Nanobody candidates against a bacterial TIGR04076 family protein

An acidic side chain, an aspartate on a target helix, is the most distinctive feature of this site. Its neighbors are mostly isoleucines and glutamine, so a binder has to satisfy one buried-edge charge while covering a greasy surface. The target is a TIGR04076 family protein from Bacteria, and the binder is a nanobody of 117 residues. Everything below about structure or binding was computed; none of it was measured.

Target sequence: MGEDQVRDIVKQIVDITDEDWETFKTGSPGVYKFFTQIEQVGKHRIVAEVIESHYCAAGLKKGQKIVIEGGALIPEKSTAPLCMRAIGPLTGFVNTILEKIVDGQDPNDRVFKVAECLDPGLEAGGLGKVKFAVRTEPM
Starting nanobody, the first template: QVQLQESGGGLVQPGGSLRLSCAASGFISSIFAERWYRQAPGEEREFVAFIFNFGGITNYADSVKGRFTISRDNGKNTLYLQMNSLKPEDTAVYFCVADLDGDETSWGQGTQVTVSS

A model of the two together, with the target as the first chain:
């Protein structure tokens, strides 16, 4: 995306002033690069699908999904309860996926593809344990 | 190629409501954001509302905030503009616009909205 198109999109998304635009453009080259790739970011949906659930007090069940678009969790598209102890571990996966998209890499080609909730499970001094397969899907 | 077709315009009294629709067809996978613009006679085109294709992000011109709502039905590939509390100054031709991959845009032909007693 060229500079004029990036500026227009950023103004629409965050309503940035002309003065702050100049500060952003020169002072935030990494974030600027992210917005040059925003159309590619918009083509991917991040899905954390429950693949295991044992005694989860929040009621997460196998097959339920947490949907994330860009950096935002989308409750109305998610079928899983939005447990904070599950969401916390997902933040690293989301950031890694976004970085890969911006760099033109395959966001599904990652070292780690499975996340776990913070509860260590019954055998490890917890009770409920939930595992998610984290992937991207086309929008 | 993306084709956009607006509908739902018409004549309405001040204080009334209208809902505009914009049906998208063709290579719709290239759309990453959509907008409404309007143009009154003798005026330049004016931004009305914006919706990003993901993330729940919307934006509105100050003149329409609280009165207009942009939304999208992804299952129908249709963009909406719900216009409430209409005023005579809202009289214009309303255009839907799609932002496409490769710095391209597509514009509809427009639908007339007239707010008059």
């Amino acid at each position: 995306m060229g500079e004029d198109q990036v500026r227009d999109i950023v103004k629409q998304i965050v309503d940035i002033t002309d003065e702050d635009w100049e500060t952003f453009k020169t002072g935030s080259p990494g974030v600027y690069k992210f917005f040059t790739q925003i159309e590619q970011v918009g083509k991917h949906r991040i899905v954390a699908e429950v693949i295991e659930s044992h005694y989860c007090a929040a009621g997460l069940k196998k097959g339920q999904k947490i949907v994330i678009e860009g950096g935002a969790l989308i409750p109305e598209k998610s079928t899983a309860p939005l447990c904070m102890r599950a969401i916390g571990p997902l933040t690293g996966f989301v950031n890694t996926i976004l970085e890969k998209i911006v760099d033109g890499q395959d966001p599904n080609d990652r070292v780690f593809k499975v996340a776990e909730c913070l509860d260590p499970g019954l055998e490890a001094g917890g009770l409920g344990k939930v595992k998610f397969a984290v992937r991207t899907e086309p929008m | 190629q993306v084709q956009l077709q607006e509908s739902g315009g018409g004549l309405v009294q001040p204080g009334g409501s209208l809902r505009l629709s914009c049906a998208a067809s063709g290579f719709i996978s290239s759309i990453f954001a959509e907008r409404w613009y309007r143009q009154a006679p003798g005026e330049e085109r004016e931004f009305v509302a914006f919706i990003f294709n993901f993330g729940g992000i919307t934006n509105y011109a100050d003149s329409v905030k609280g009165r207009f709502t942009i939304s999208r039905d992804n299952g129908k590939n249709t963009l909406y503009l719900q216009m409430n509390s209409l005023k005579p100054e809202d009289t214009a031709v309303y255009f839907c616009v799609a932002d496409l991959d490769g710095d391209e845009t597509s514009w509809g032909q427009g639908t007339q909205v007239t707010v008059s007693s």

The aspartate is target Asp8. In the starting model, binder Arg35 (CDR1) formed a salt bridge with it, while binder Asp99 (CDR3) placed a like charge nearby. Binder Phe32 (CDR1) lay against target Ile9 and Glu39. From CDR2, Phe50 covered Gln12 and Ile13, Phe52 covered Ile13 and Ile38, and Phe54 reached Val41, Gly42, Glu69 and Gly70.

The first candidate carried F32Y and R35L in CDR1 with N53L and N59E in CDR2. It was predicted to bind far worse than the template, which stayed in place. Phe32 had touched Ile9 and Glu39, Arg35 had paired with Asp8, and Asn53 and Asn59 had made only marginal contacts. The variant's placement was too uncertain to read new contacts. One likely factor is that leucine, being uncharged, cannot replace arginine's salt bridge.

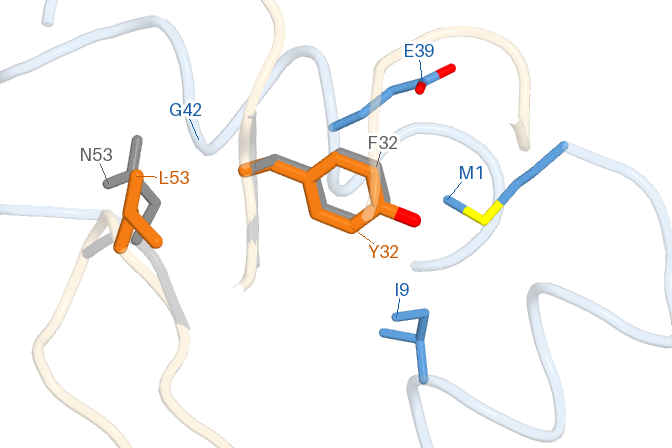
F32Y and N53L laid onto the earlier pose, with the old side chains gray, the new ones orange, and target Met1, Ile9, Glu39 and Gly42 blue. Each close-up shows one of several predicted models, with close polar atoms joined by dashes; a bond that most other predictions lack is treated as absent in the text.

The next candidate combined F32L, G55L, N59V and D103G. The predicted effect was strongly negative, and the template was kept. Gly55 (CDR2) had made a backbone hydrogen bond to target Glu69; Asp103 (CDR3) had touched Met1 and Gln5, and its side chain had bonded to the backbone of Gly2. No reliable new contacts emerged. Glycine has no side chain to renew that last bond, which may have contributed.

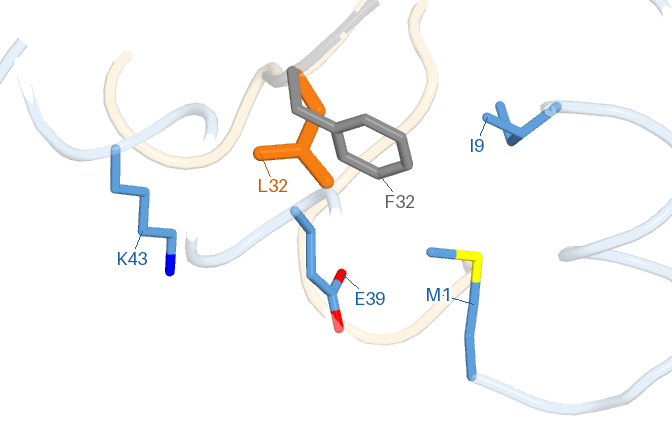
F32L laid onto the earlier pose, with target Met1, Ile9, Glu39 and Lys43.

A candidate with F52M and F54Y in CDR2 plus L100V and D101E in CDR3 came out behind in the prediction, by a plain margin, so the template was unchanged. Phe52 and Phe54 had covered the hydrophobic surface described above, Leu100 had grazed Glu39, and Asp101 had sat between repulsive Glu39 and attractive Lys43. The new arrangement could not be read with confidence. Tyrosine's added hydroxyl may have suited the surface near Val41 poorly.

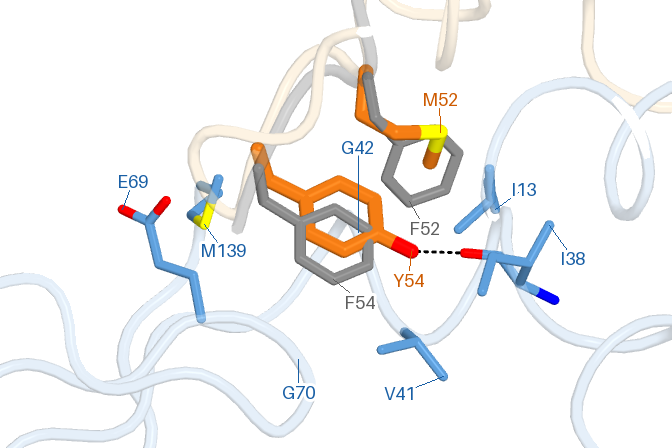
F54Y and F52M, with target Ile13, Ile38, Val41, Gly42, Glu69, Gly70 and Met139.

N59D and D101E then came as a pair. This candidate was predicted to bind far worse, and the template stood. Asn59 had been only marginally near target Lys11 and Gln12, while Asp101 had paired with Lys43 despite the nearby Glu39. The modelled contacts were again too uncertain to compare. Glutamate keeps the negative charge, so any repulsion from Glu39 would probably have persisted, but that hardly explains so large a drop.

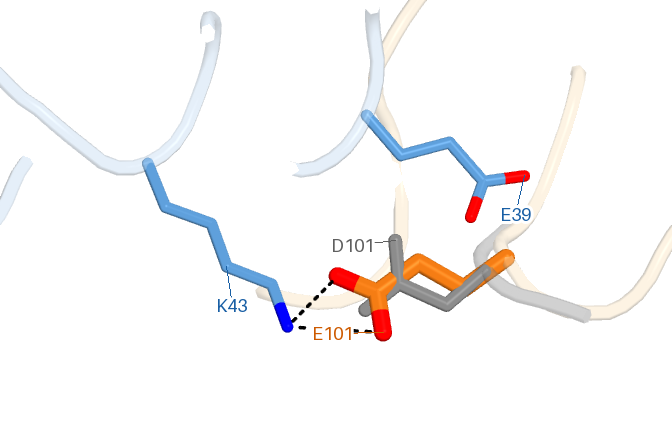
D101E, with target Glu39 and Lys43.

F50A and F52V changed two neighboring CDR2 aromatics at once. The candidate came out far behind in the prediction and was not carried forward. Phe50 had covered Gln12 and Ile13, and Phe52 had covered Ile13 and Ile38; nothing dependable could be said about their replacements. The joint loss of bulk probably left this isoleucine surface less well covered, though the pair cannot show which change mattered more.

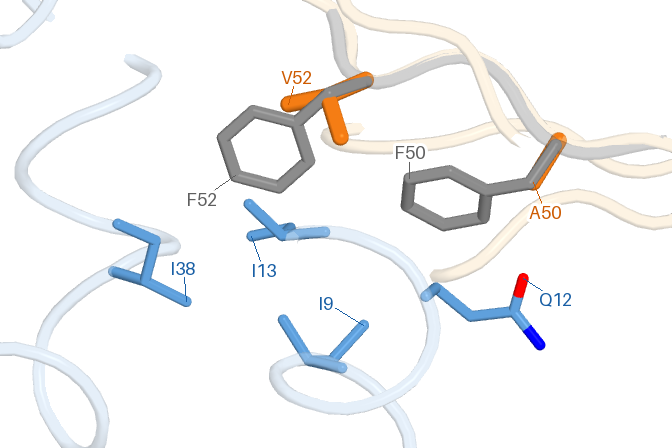
F52V and F50A laid onto the earlier pose, with target Ile9, Gln12, Ile13 and Ile38.

The following candidate held I28V in CDR1, F52L and N59D in CDR2, and D101G in CDR3. It was predicted to bind better and became the new template with all four substitutions. Leu52 kept Phe52's contacts with Ile13 and Ile38, Asp59 gained a hydrogen bond to Gln12, and position 28 touched nothing before or after. Gly101 gave up the Lys43 salt bridge but also the like charge beside Glu39, and relief of that repulsion may have helped. Phe32 additionally reached Gln5 and Ile38, and Phe54 reached Ile38, while Asp103 no longer lay against Gln5.

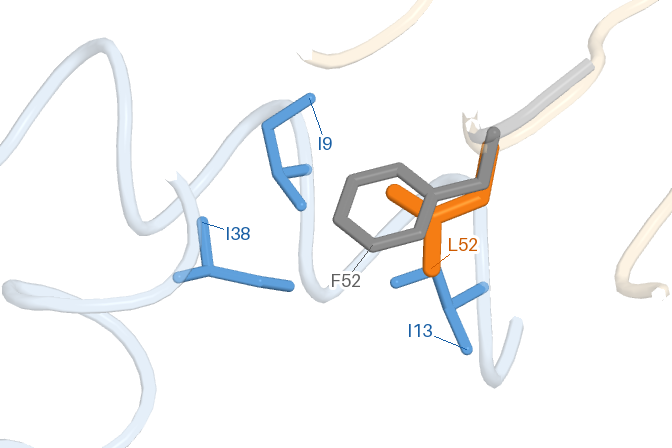
F52L, with target Ile9, Ile13 and Ile38.

On this template, S30K and F32Y in CDR1 were joined by L52R and F54G in CDR2. The predicted effect was negative and large, so the template remained. Ser30 had only grazed Glu39. Phe32 had spanned Met1, Gln5, Ile9, Ile38 and Glu39, Leu52 had covered Ile13 and Ile38, and Phe54 had reached from Ile38 to Met139. The new contacts were not resolved. Glycine removes the entire side chain at position 54, a plausible part of the loss.

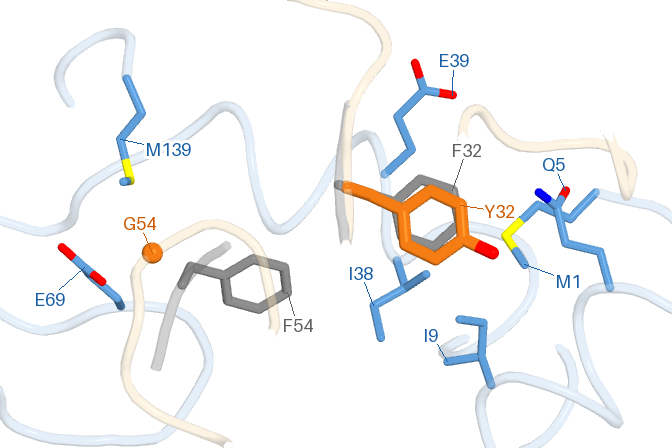
F32Y and F54G laid onto the earlier pose, with target Met1, Gln5, Ile9, Ile38, Glu39, Glu69 and Met139.

D59N in CDR2 and E104K in CDR3 made up the next candidate. It came out ahead in the prediction, and both substitutions entered the template. Asn59 kept the hydrogen bond to Gln12 that Asp59 had made, and residue 104 stayed at the margin of Gln5 as either glutamate or lysine. Phe50 gained Ile9, whereas Phe32 lost Gln5. These small shifts do not clearly explain the gain.

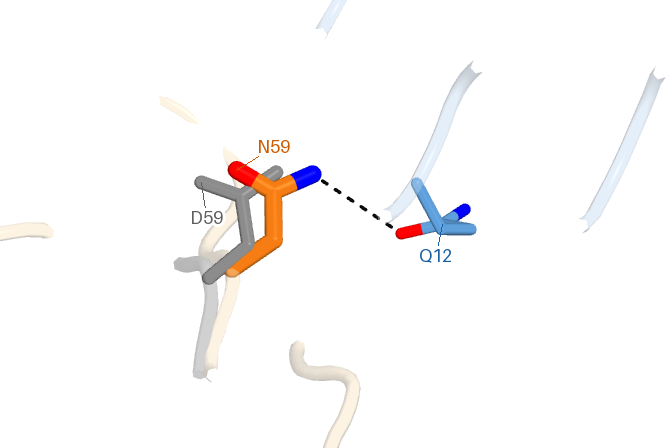
D59N, with target Gln12.

F54L and D103G were then tried together. The candidate was predicted to bind far worse and was set aside. Leu54 kept Gly42, Glu69 and Gly70 but lost Phe54's contacts with Ile38, Val41 and Met139. Gly103 kept its backbone hydrogen bond to Gln5 but lost the side-chain bond to the Gly2 backbone, and Leu52 lost Ile38. Leucine's smaller surface may account for some of the missing contact at position 54.

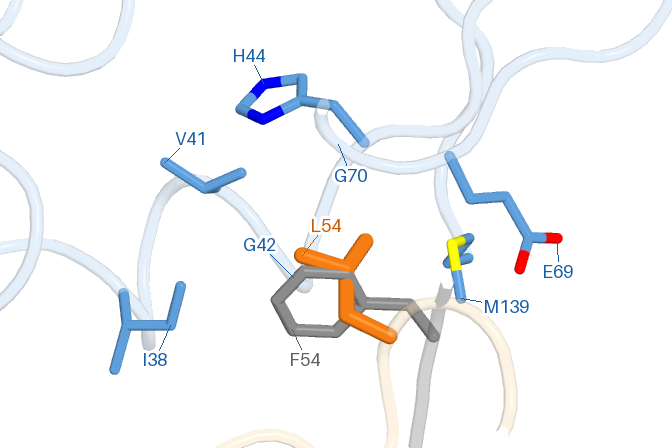
F54L, with target Ile38, Val41, Gly42, His44, Glu69, Gly70 and Met139.

Another candidate brought together A33L in CDR1, N53D and G55A in CDR2, and D99P in CDR3. In the prediction it fell far behind, leaving the template as it was. Ala33 had been marginal to Ile9 and Asn53 to Met139, Gly55 had held its backbone bond to Glu69, and Asp99 had sat near like-charged Asp8. The replacement contacts were indeterminate. Leucine's extra bulk at position 33 may have crowded the interface, but four simultaneous changes leave the cause open.

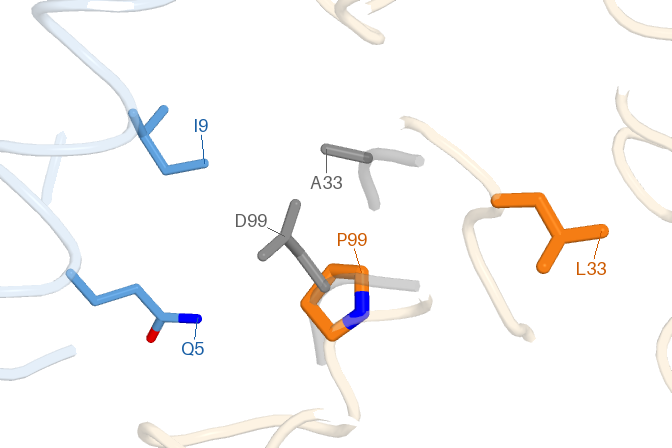
D99P and A33L laid onto the earlier pose, with target Gln5 and Ile9.

S30R and F32L, both in CDR1, formed the next candidate. It was predicted to bind worse, and the template was retained. Arg30 made no steady contact, where Ser30 had at least grazed Glu39. Leu32 still covered Met1, Ile9 and Ile38 but lost Glu39, and Leu52 also lost Ile38. The smaller, non-aromatic leucine probably covered less of the surface than phenylalanine.

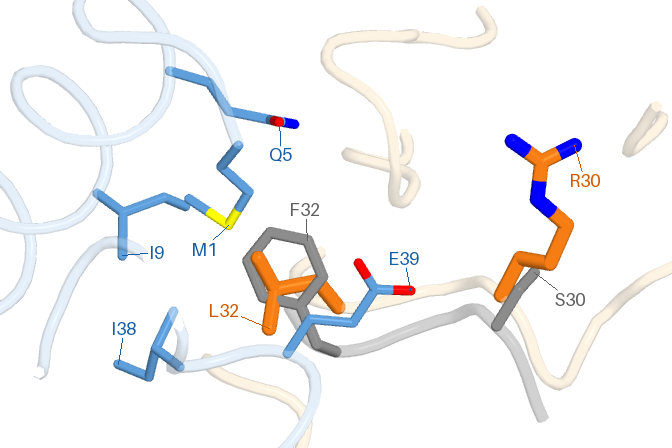
F32L and S30R, with target Met1, Gln5, Ile9, Ile38 and Glu39.

V28T in CDR1 and I57T in CDR2 came next. The predicted effect was neutral, about level with the template, which was not replaced. Residue 28 had no steady target contact in either form. Thr57 still lay against Ile13, as Ile57 had, although Leu52 lost Ile38. Threonine's methyl group may be enough to maintain the modest contact at position 57.

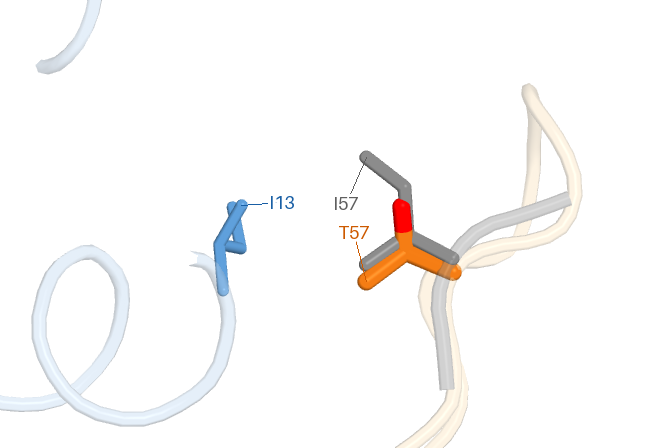
I57T, with target Ile13.

F32S in CDR1 was paired with F50L in CDR2. This candidate was predicted to bind far worse, and the template carried on. Phe32 had covered Met1, Ile9, Ile38 and Glu39, while Phe50 had covered Ile9, Gln12 and Ile13; what replaced those contacts could not be established. Serine is small and polar, so it was probably a poor substitute on this largely hydrophobic surface.

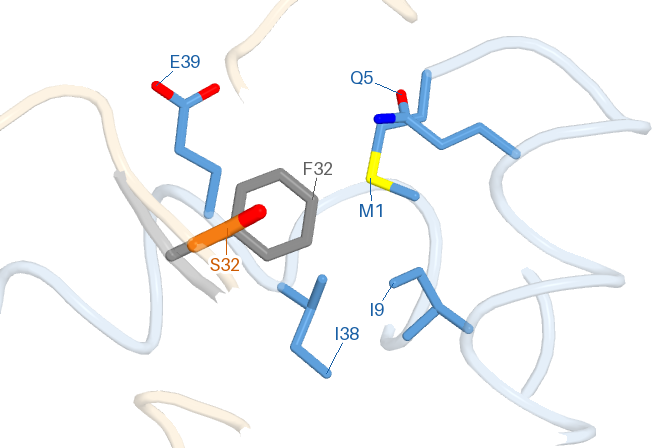
F32S laid onto the earlier pose, with target Met1, Gln5, Ile9, Ile38 and Glu39.

A further candidate combined F50L, I57M and N59I in CDR2 with D103S in CDR3. Its predicted effect was heavily negative, and it was dropped. The template's Phe50 and Ile57 had covered Ile13, Asn59 had bonded to Gln12, and Asp103 had bonded to Gly2 and Gln5. No new contacts could be assigned reliably. Isoleucine's side chain cannot hydrogen-bond to Gln12, one possible contributor among four.

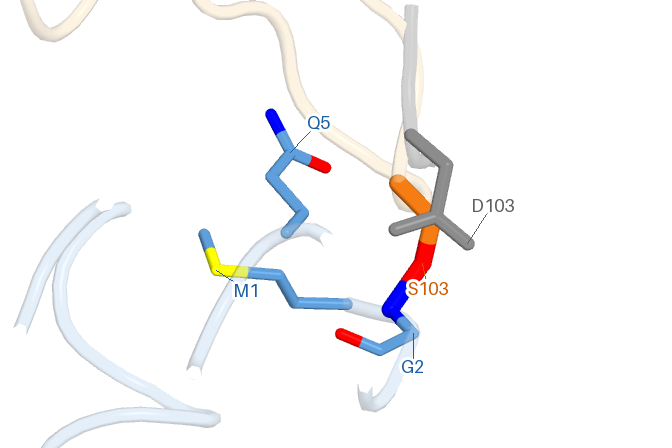
D103S, with target Met1, Gly2 and Gln5.

N59D in CDR2 then appeared with D99Y in CDR3. The candidate was predicted to bind better, and both substitutions were carried into the template. Asp59 preserved the hydrogen bond to Gln12. Tyr99 lay only at the edge of Gln5 and Asp8, where Asp99 had been a like charge. Arg35 gained a hydrogen bond to Gln12 and Phe32 regained Gln5, although Leu52 lost Ile13. Removing the negative charge beside Asp8 may have helped; D99P had removed it too, but alongside three other changes.

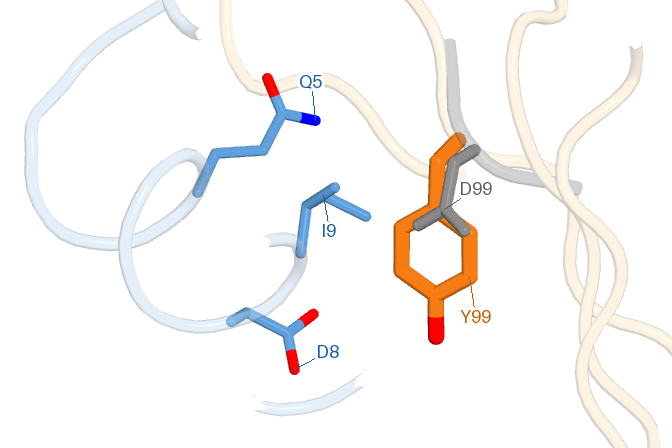
D99Y, with target Gln5, Asp8 and Ile9.

F50D and L52N, both in CDR2, were tested on that design. The candidate was predicted to bind far worse, and the template was left unchanged. Phe50 had covered Ile9, Gln12 and Ile13, and Leu52 had covered Ile38. The substitutes' contacts remained unclear. Placing a charged and a polar side chain against isoleucines was probably unfavorable.

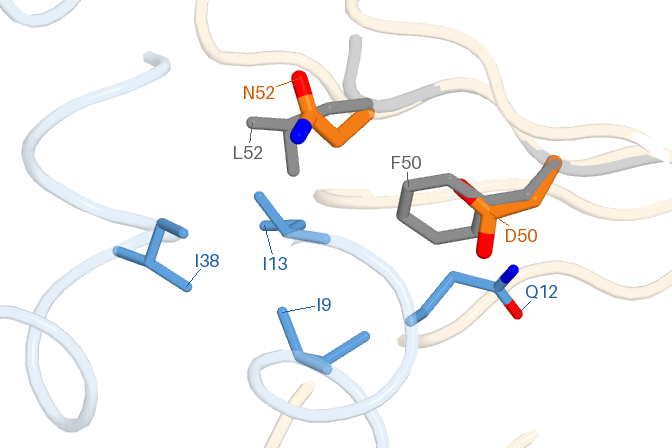
F50D and L52N laid onto the earlier pose, with target Ile9, Gln12, Ile13 and Ile38.

The best design overall was therefore the template carrying I28V, F52L, N59D, D99Y, D101G and E104K. It was predicted to bind far better than the starting nanobody, with only moderate confidence in its modelled interface.

Final nanobody: QVQLQESGGGLVQPGGSLRLSCAASGFVSSIFAERWYRQAPGEEREFVAFILNFGGITDYADSVKGRFTISRDNGKNTLYLQMNSLKPEDTAVYFCVAYLGGDKTSWGQGTQVTVSS

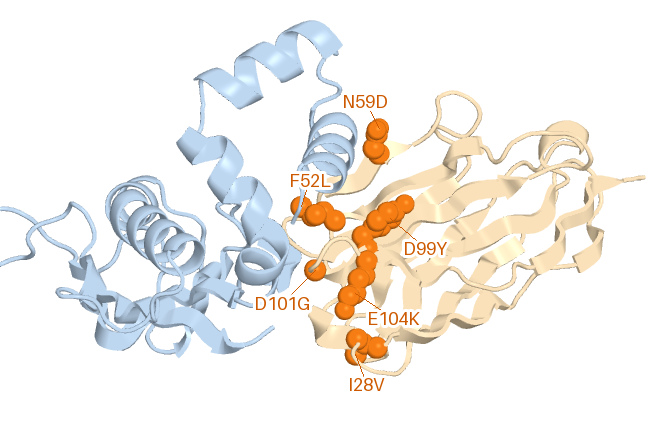
The whole final complex, with the target pale blue, the binder pale orange, and side chains that differ from the start shown as orange spheres.

For this target, the predictions favor a broad hydrophobic face around a few polar anchors. Binder positions 32, 50 and 54 carry much of that face, and phenylalanine was retained at each; every candidate that replaced one ranked lower, though always with other substitutions present. Position 52 accommodated leucine, while candidates with methionine, valine, arginine or asparagine there fell behind. Position 57 appears more tolerant, since threonine kept its contact with target Ile13.

Among the polar anchors, Arg35 is worth keeping for target Asp8, and Asp103 for the Gly2 backbone, although neither was tested alone. At position 59, asparagine and aspartate both bonded to Gln12 and both appeared in improved designs, so neither is clearly preferred. Gly55 also merits caution: both candidates that changed it ranked far lower, again in mixed company. Near target Asp8 and Glu39, the predictions lean away from extra negative charge, as D99Y and D101G each arrived in an improved design. What to avoid, then, is shrinking the aromatic face, setting polar or charged groups against the isoleucines, and adding acids beside the target's own.